The target is a TfoX N-terminal domain-containing protein from a Cytophagales bacterium.

Target sequence: MTSPSEVLASIAEQQPDVYKLGKTFGNPCLKLVSTNKVPVMAREASIVLKLPQETINMLLKEEGNRMYIPMTGKPMKEWLEVPDTYAHRWEALIGEATAFIQTS

Starting nanobody, numbered sequentially along the chain: QVQLQESGGGLVQPGGSLRLSCAASGFTRSIFAMGWFRQAPGKEREFVAASLSAGTLKNYADSVKGRFTISTDNAKNTVYLQMNSLNSGDTAVYYCAAIRFYSGNTPTAEKYDYWGQGTQVTVSS

Predicted structure:
């Protein structure tokens, strides 16, 4: 089973002109080389991604996907936590998060 | 053994409609984007439309905006192209294509790693 941080590292290795590894809130993340913005961060058994609201609304219909809630206790707008039960979809979701951030 | 299979092409009168489908198989992981290109006899292949598989971000060639709608069914790894108000300029072989990883340029054919065999669309009076 590939961990979330290993998936992020693999993506950065495959696309080094787009992504670099970093940390945010103490979590491994990807940063865009061009803007330094963060589309995704890794937790132990999930990834947290910045996505368009329409995509979030669709994904929330699936069991296990949840709005990201940081230590402040309030959900962050546009940030969705996707557990490793959906790891097969992570690469596509990271791509969508990247596209979203590039247009915001 | 990755395959893209187009369907839904055919002969249609001007002003008519067709719905193309493209089913992807043999992928072990999700696809970043799927799109449609077309090629008329004697012309270069041109971009028609693309959609991110996981979301609603969509891109259309100017010549089809307002007439064509791309959509996806992630449960089936399938992309659709609804083509309305067809005219003779839409006559072409339509190709489905897919990209596995992020690309900032989905209208560019060279970014697509996987291609279908094509389906013929003919608009004639």
């Amino acid at each position: 089973m590939t961990s979330p941080s290993e998936v992020l590292a693999s993506i950065a290795e495959q696309q080094p002109d787009v992504y670099k590894l970093g940390k945010t809130f103490g979590n491994p993340c990807l940063k865009l080389v061009s803007t330094n913005k963060v589309p995704v961060m890794a937790r132990e058994a999930s990834i947290v991604l910045k996505l368009p609201q329409e995509t979030i609304n669709m994904l929330l219909k699936e069991e296990g996907n949840r709005m990201y809630i940081p230590m402040t206790g309030k959900p962050m707008k546009e940030w969705l936590e996707v557990p490793d039960t959906y790891a097969h979809r992570w690469e596509a979701l990271i791509g969508e998060a990247t596209a979203f951030i590039q247009t915001s | 053994q990755v395959q893209l299979q187009e369907s839904g092409g055919g002969l249609v009168q001007p002003g008519g409609s067709l719905r193309l489908s493209c089913a992807a198989s043999g992928f072990t992981r999700s696809i970043f984007a799927m799109g449609w290109f077309r090629q008329a006899p004697g012309k270069e292949r041109e971009f028609v439309a693309a959609s991110l598989s996981a979301g609603t971000l969509k891109n259309y060639a100017d010549s089809v905006k307002g007439r064509f709608t791309i959509s996806t069914d992630n449960a089936k790894n399938t992309v659709y192209l609804q083509m309305n108000s067809l005219n003779s300029g839409d006559t072409a072989v339509y190709y489905c294509a897919a990209i596995r990883f992020y690309s900032g340029n989905t209208p560019t054919a060279e970014k697509y790693d996987y291609w279908g065999q094509g389906t013929q669309v003919t608009v004639s009076s």

Nothing here has been measured: all structures and effects on binding are computed predictions.

The first mutant of the nanobody is Ser30Ala + Phe101Tyr. Ser30, in CDR1, hydrogen-bonds to the backbone of target His88 through both its own backbone and its hydroxyl, while Phe101, in CDR3, rests against target Gln14 and Gln15. Predicted affinity is essentially unchanged, and the starting design remains the parent. The mutant has no reliable pose, so the two substitutions could be individually harmless or could offset each other.

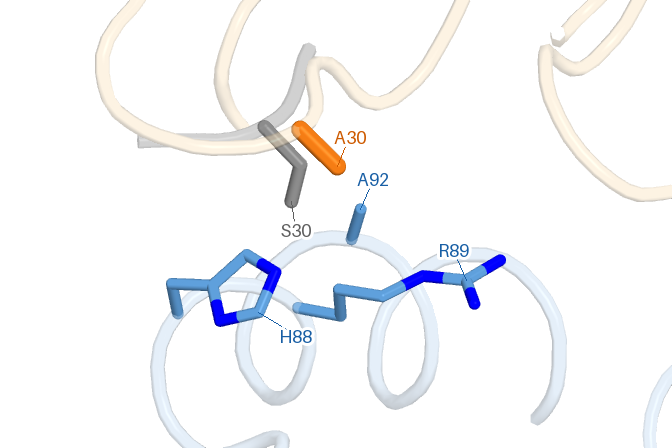
Ser30Ala beside target His88, Arg89 and Ala92, with the old side chain gray, the new one orange and target residues blue. These views use one predicted model apiece and draw its polar contacts as dashes; only those that persist from model to model count as bonds in the text.

Gly55Asn + Arg100Glu alters CDR2 and CDR3. The backbone of Gly55 hydrogen-bonds to target Glu96, and Arg100 forms a salt bridge with target Glu91. This mutant is a poorer predicted binder and is set aside. Its placement is uncertain, but a glutamate facing Glu91 would turn attraction into repulsion, and asparagine may not suit a backbone shape adopted by glycine.

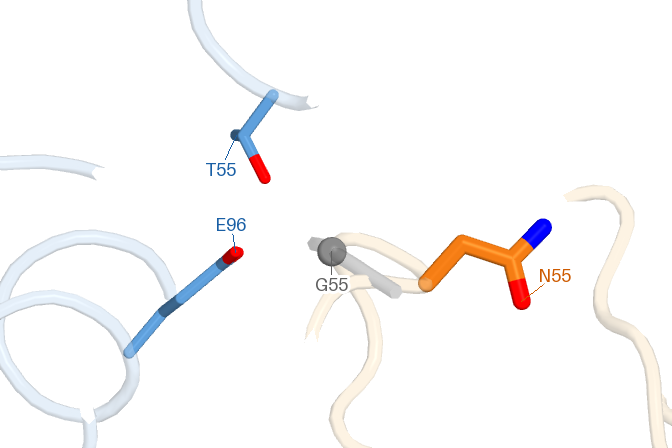
Gly55Asn, laid onto the parent's pose, near target Thr55 and Glu96.

Tyr102Phe removes a hydroxyl from CDR3. Tyr102 makes a backbone hydrogen bond to target Gln15 and lays its ring against target Val18, Gly95, Thr98 and Ala99. The mutant comes out behind in the prediction. Phenylalanine could in principle make the same contacts, and without a dependable pose the loss is unexplained.

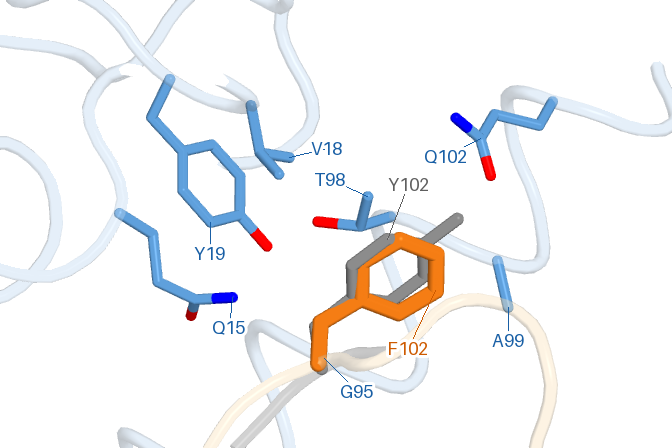
Tyr102Phe among target Gln15, Val18, Gly95, Thr98 and Ala99.

Ser30Arg + Phe101Tyr again changes the serine bonded to target His88 and the ring beside target Gln14 and Gln15. The modelled interaction gets weaker, and no clear pose emerges. Since Tyr101 was tolerated alongside Ala30, the arginine is the likelier cause, perhaps because its bulky, charged tip sits badly near target Arg89.

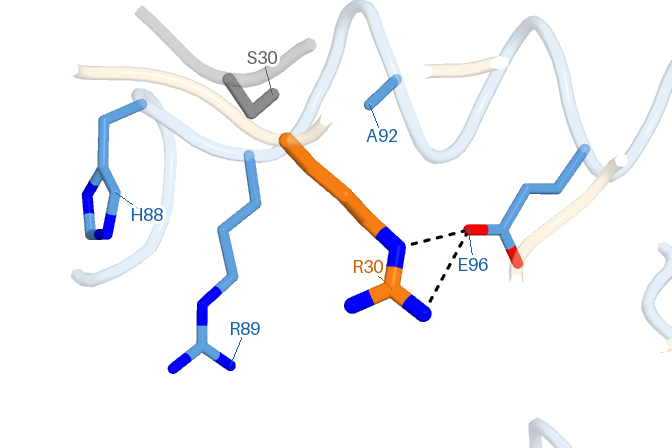
Ser30Arg near target His88, Arg89, Ala92 and Glu96.

Ser30Asp, made alone, puts an acid in place of the hydroxyl that bonds to the backbone of target His88. Predicted affinity is lower. The geometry is unresolved, but aspartate cannot donate a hydrogen bond as serine does, and it would bring negative charge close to target Glu91.

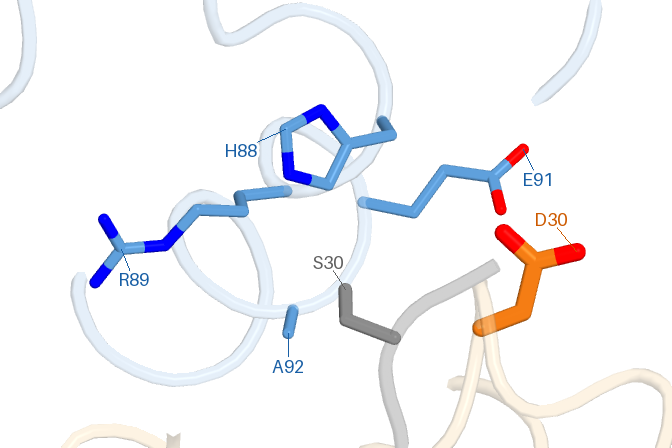
Ser30Asp, laid onto the parent's pose, near target His88, Arg89, Glu91 and Ala92.

Thr106Leu changes a CDR3 residue that has no persistent contact with the target. The mutant is a better predicted binder and becomes the parent. Leu106 also stays clear of the target, so contacts do not account for the gain; an effect on the shape of the loop is one possibility.

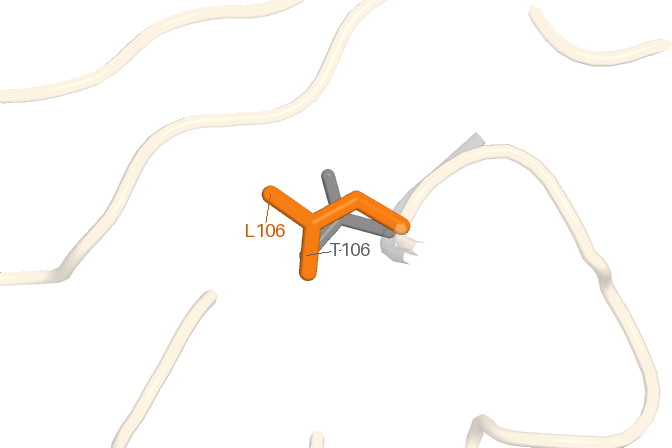
Thr106Leu, with no target residue near enough to be drawn.

Arg100Leu replaces the CDR3 arginine that pairs with target Glu91. The modelled interaction gets much weaker, and the mutant cannot be placed with confidence. Leucine offers nothing to a carboxylate, and together with the Glu100 mutant this suggests that positive charge is useful at this position.

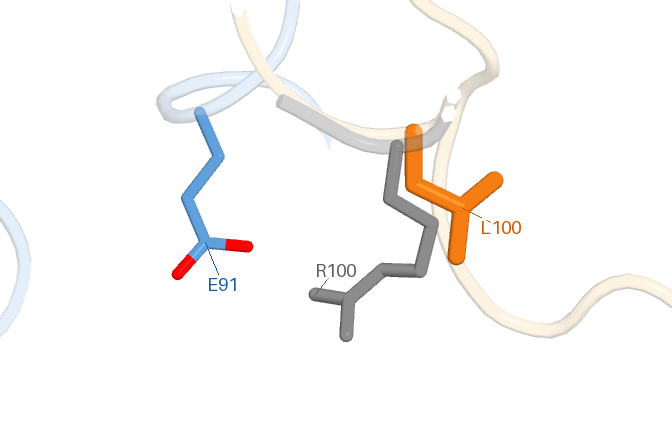
Arg100Leu beside target Glu91.

Ser30Asp is now made in the Leu106 parent, where the serine bonds to the backbone of both His88 and Ala92 of the target. The mutant comes out far behind in the prediction. The pose is again doubtful, but a loss in both backgrounds supports the inference that this part of the target's helix disfavors an acid.

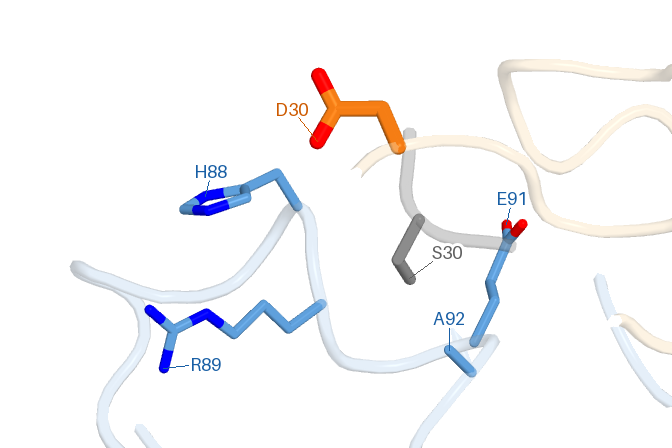
Ser30Asp in the Leu106 background, near target His88, Glu91 and Ala92.

Phe32Leu + Leu52Pro + Phe101His + Tyr102Ser spans all three CDRs. Phe32 lies against target Gly95, Leu52 against target Glu96, and Phe101 against target Gln14, Gln15 and Glu91, while Tyr102 covers the target patch around Val18 and Ala99. Predicted affinity is much lower, with no trustworthy pose. Serine cannot cover the surface that a ring does, and proline may distort CDR2, but no single substitution can be blamed.

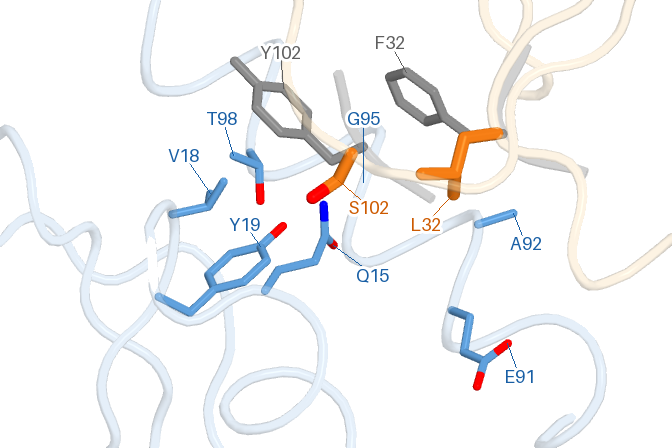
Tyr102Ser and Phe32Leu, laid onto the parent's pose, near target Gln15, Val18, Gly95 and Thr98.

Ser30Tyr + Phe101His changes the serine bonded to target His88 and Ala92 and the ring touching target Gln14, Gln15 and Glu91. The mutant is a much poorer predicted binder. No firm pose is available, though a rigid tyrosine might crowd the helix, and histidine offers less nonpolar surface than phenylalanine.

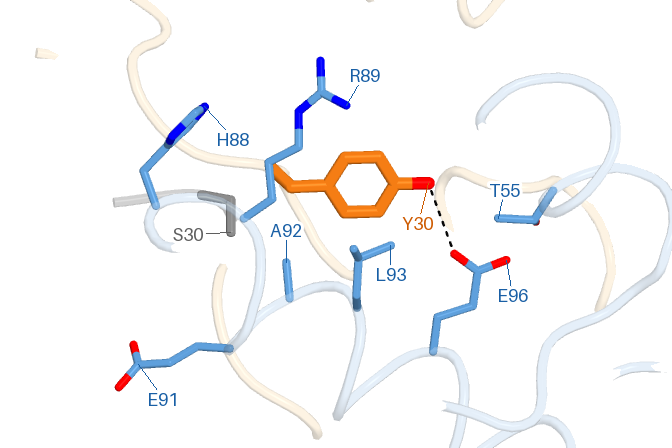
Ser30Tyr near target His88, Arg89, Ala92 and Leu93.

Ala54Tyr + Tyr102Phe combines changes in CDR2 and CDR3. Ala54 only grazes target Thr55, Met58 and Glu96, and Tyr102 still occupies the target patch formed by Val18, Gly95, Thr98 and Ala99. The mutant comes out far ahead in the prediction and becomes the parent.

Tyr54 packs against target Met58, Leu59, Leu93 and Glu96, and its backbone hydrogen-bonds to Glu96. Phe102 keeps the contacts of the tyrosine it replaces. Elsewhere in the nanobody, Ser53 gains a backbone bond to target Glu96, Thr56 gains contacts with target Pro52 and Thr55, and Phe101 loosens from target Gln15 and Glu91. Because Tyr102Phe alone was unfavorable in the starting design, the likely source of the gain is Tyr54, whose ring fills a hydrophobic site between helices that alanine could hardly reach.

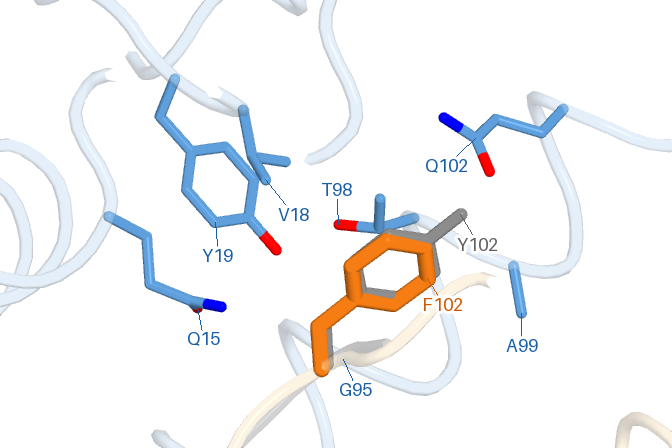
Tyr102Phe in the Ala54Tyr + Tyr102Phe mutant, among target Gln15, Val18, Gly95, Thr98 and Ala99.

Arg29His + Ser30Gln + Leu52Phe + Tyr54Gln alters CDR1 and CDR2. In this parent Arg29 forms a salt bridge with target Glu91, Ser30 bonds to target His88 and Ala92, Leu52 leans on target Glu96, and Tyr54 fills the hydrophobic site. The modelled interaction gets much weaker, and the pose is uncertain. Histidine would be a poor partner for Glu91 and glutamine a poor match for methionine and leucines, although these effects cannot be separated from the other changes.

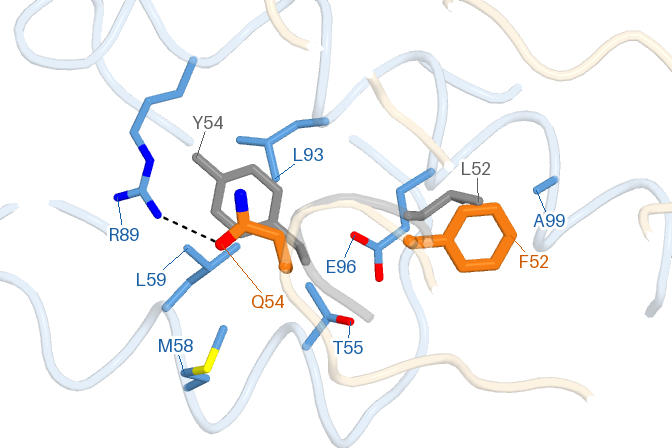
Tyr54Gln and Leu52Phe near target Met58, Leu59, Leu93 and Glu96.

Ile31Ala + Met34Lys + Arg100Lys + Phe101Leu involves CDR1 and CDR3. Ile31 brushes target Ala92, Met34 makes no lasting target contact, Arg100 pairs with target Glu91, and Phe101 now only skims target Gln14, Gln15 and Glu91. Predicted affinity is higher, and all four substitutions pass into the new parent.

Leu101 packs against the residues that phenylalanine skimmed, which suggests a better fit of shape. Ala31 remains marginal, and neither lysine holds a steady target contact. The salt bridge from position 100 is therefore dispensable here, perhaps because Arg29 still engages Glu91 and lysine preserves the charge. Arg29 also settles against target His88 and Tyr54 reaches target Arg89, while Ser30 loses its side-chain hydrogen bonds. The gain belongs to the set as a whole.

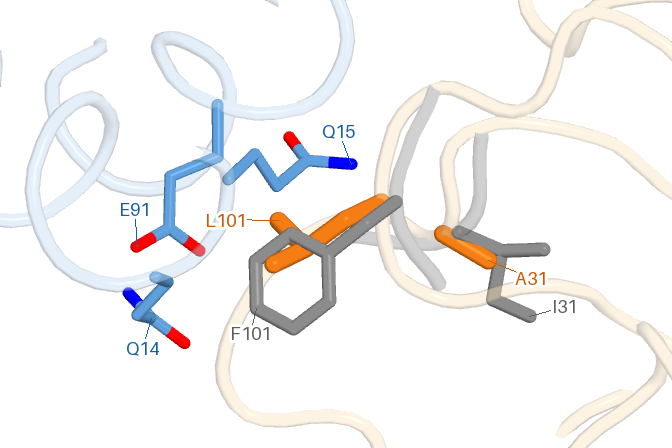
Phe101Leu and Ile31Ala, with target Gln14, Gln15 and Glu91.

Phe32Tyr + Tyr54Thr changes the CDR1 ring over target Gly95 and the CDR2 ring that spans target Met58, Leu59, Arg89, Ala92, Leu93 and Glu96. The mutant is a much poorer predicted binder and has no convincing pose. Threonine is probably too short to fill the hydrophobic site, though the added hydroxyl at position 32 may also contribute.

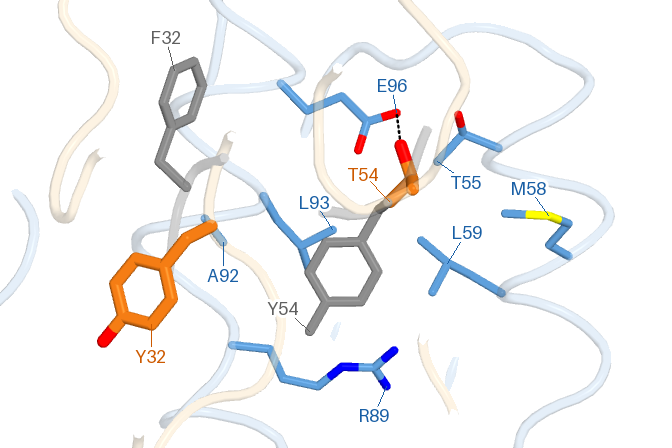
Tyr54Thr and Phe32Tyr near target Met58, Leu59, Ala92, Leu93 and Glu96.

Ser53Arg enlarges a CDR2 residue whose backbone hydrogen-bonds to target Glu96. Predicted affinity is much lower. An arginine near a glutamate might seem attractive, but the existing bond needs no side chain, and the extra bulk may disturb the loop that presents Tyr54. The pose is too uncertain to confirm this.

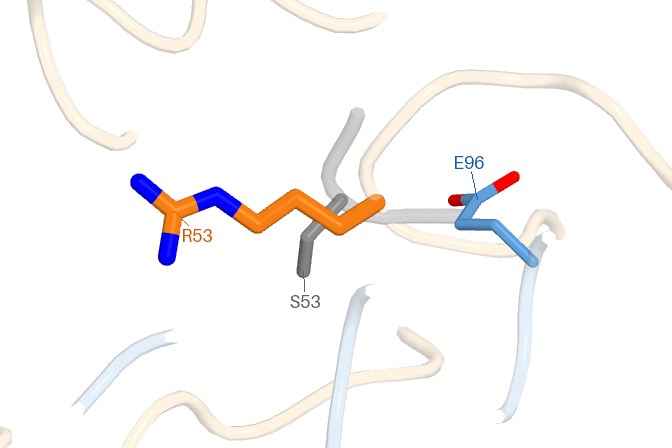
Ser53Arg beside target Glu96.

Arg29Ala + Gly55Asn + Leu101Phe + Phe102Trp affects every CDR. Arg29 engages target His88 and Glu91, Gly55 lightly touches target Thr55 and Glu96, Leu101 packs against target Gln14, Gln15 and Glu91, and Phe102 sits on its patch, bonded to target Gln15. The mutant falls far behind in the prediction.

Ala29 loses the arginine's contacts, Ser30 loses its backbone bond to target His88, and Asn55 and Phe101 make only glancing contact. Trp102 keeps target Thr98 and Ala99 and bonds to target Gln102, but gives up Gln15, Val18 and Gly95, as though too large for the site. The loss probably reflects several of these changes.

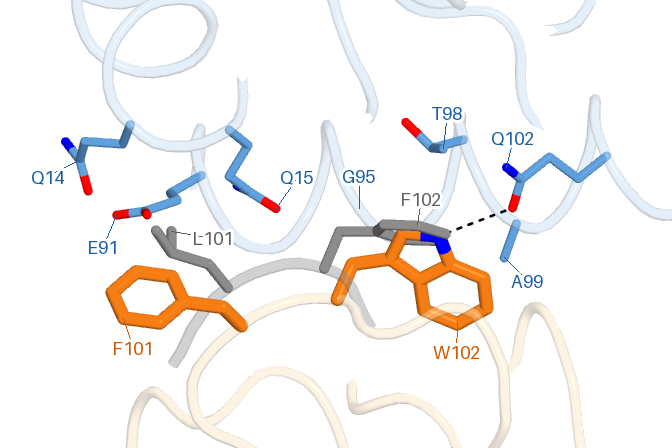
Phe102Trp and Leu101Phe near target Gln14, Gln15, Thr98, Ala99 and Gln102.

Leu101Gly + Phe102Tyr changes the CDR3 leucine against target Gln14, Gln15 and Glu91 and the neighboring ring against target Val18, Gly95, Thr98 and Ala99. The modelled interaction gets weaker. Tyr102 retains the ring's contacts and adds a hydrogen bond to target Gln102, but Gly101 makes only faint contact with Gln15. Tyr54 also slips from target Arg89, and Thr56 loses its bond to target Thr55. The lost packing and a more flexible loop probably outweigh the new bond.

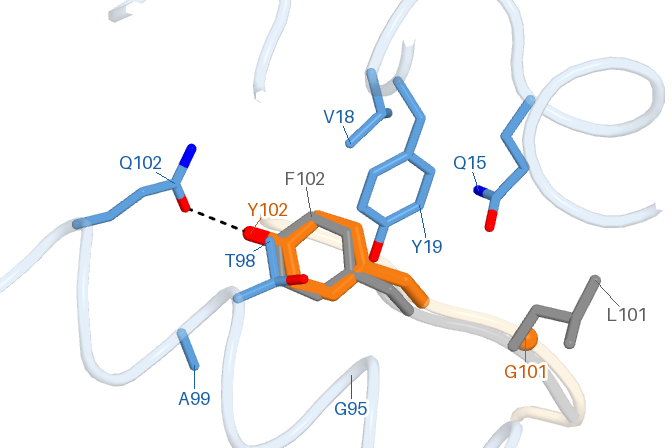
Phe102Tyr and Leu101Gly near target Gln15, Val18, Thr98, Ala99 and Gln102.

Ser30Lys + Phe32Ser changes the CDR1 residues that bond to the backbone of target His88 and cover target Gly95. Predicted affinity is about the same, and the parent is retained. Lys30 keeps the backbone bond and packs against target Arg89 and Ala92, showing that a long, flexible side chain can fit, whereas Ser32 leaves Gly95. Thr56 and Leu101 gain contacts with target Ala99 and Gln15, respectively, while Tyr54, Thr56 and Phe102 lose those with target Arg89, Thr55 and Val18. Gains and losses appear to balance.

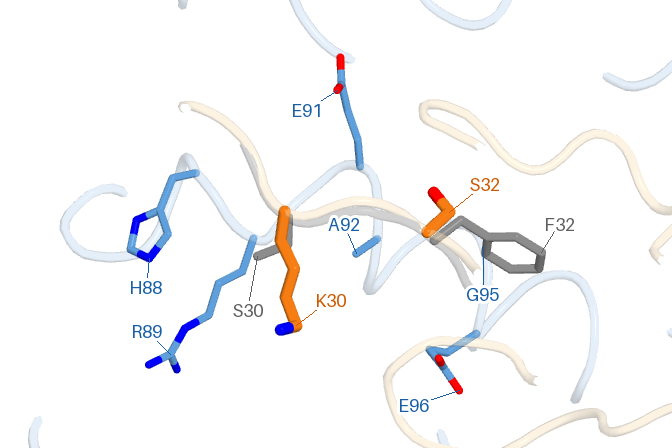
Ser30Lys and Phe32Ser near target His88, Arg89, Ala92 and Gly95.

The best design overall carries Ile31Ala + Met34Lys + Ala54Tyr + Arg100Lys + Phe101Leu + Tyr102Phe + Thr106Leu. It is a far better predicted binder than the starting nanobody, and its interface is modelled with confidence.

Final sequence: QVQLQESGGGLVQPGGSLRLSCAASGFTRSAFAKGWFRQAPGKEREFVAASLSYGTLKNYADSVKGRFTISTDNAKNTVYLQMNSLNSGDTAVYYCAAIKLFSGNLPTAEKYDYWGQGTQVTVSS

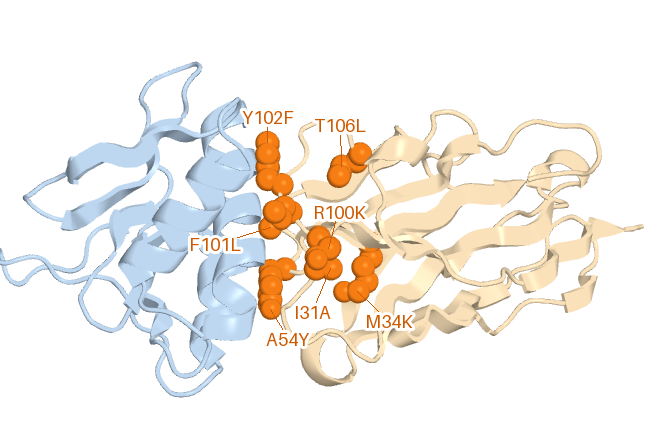
The final complex, with the target pale blue, the nanobody pale orange and side chains that differ from the start as orange spheres.

Against this target, the predictions favor a binder that grips the helix running from His88 to Gln102 and fills the hydrophobic sites on either side. Nanobody position 54 is best served by a large aromatic side chain against target Met58, Leu59 and Leu93. Position 102 suits phenylalanine or tyrosine over target Val18, Gly95, Thr98 and Ala99, with leucine at 101 against target Gln14 and Gln15. Target Glu96 is held by hydrogen bonds from Ser53, Tyr54 and Thr56 and by packing from Leu52. Target Glu91 favors nearby positive charge, from Arg29 and a basic residue at 100. Position 30 bonds through its backbone to target His88, and Phe32 covers target Gly95, though both can be changed together without a net predicted loss. Leucine at 106 helps without touching the target.

The predictions argue against aspartate at 30, arginine at 53 and leucine at 100. On the less direct evidence of combined substitutions, they also disfavor an acid at 100, threonine or glutamine at 54, glycine at 101, and serine or tryptophan at 102.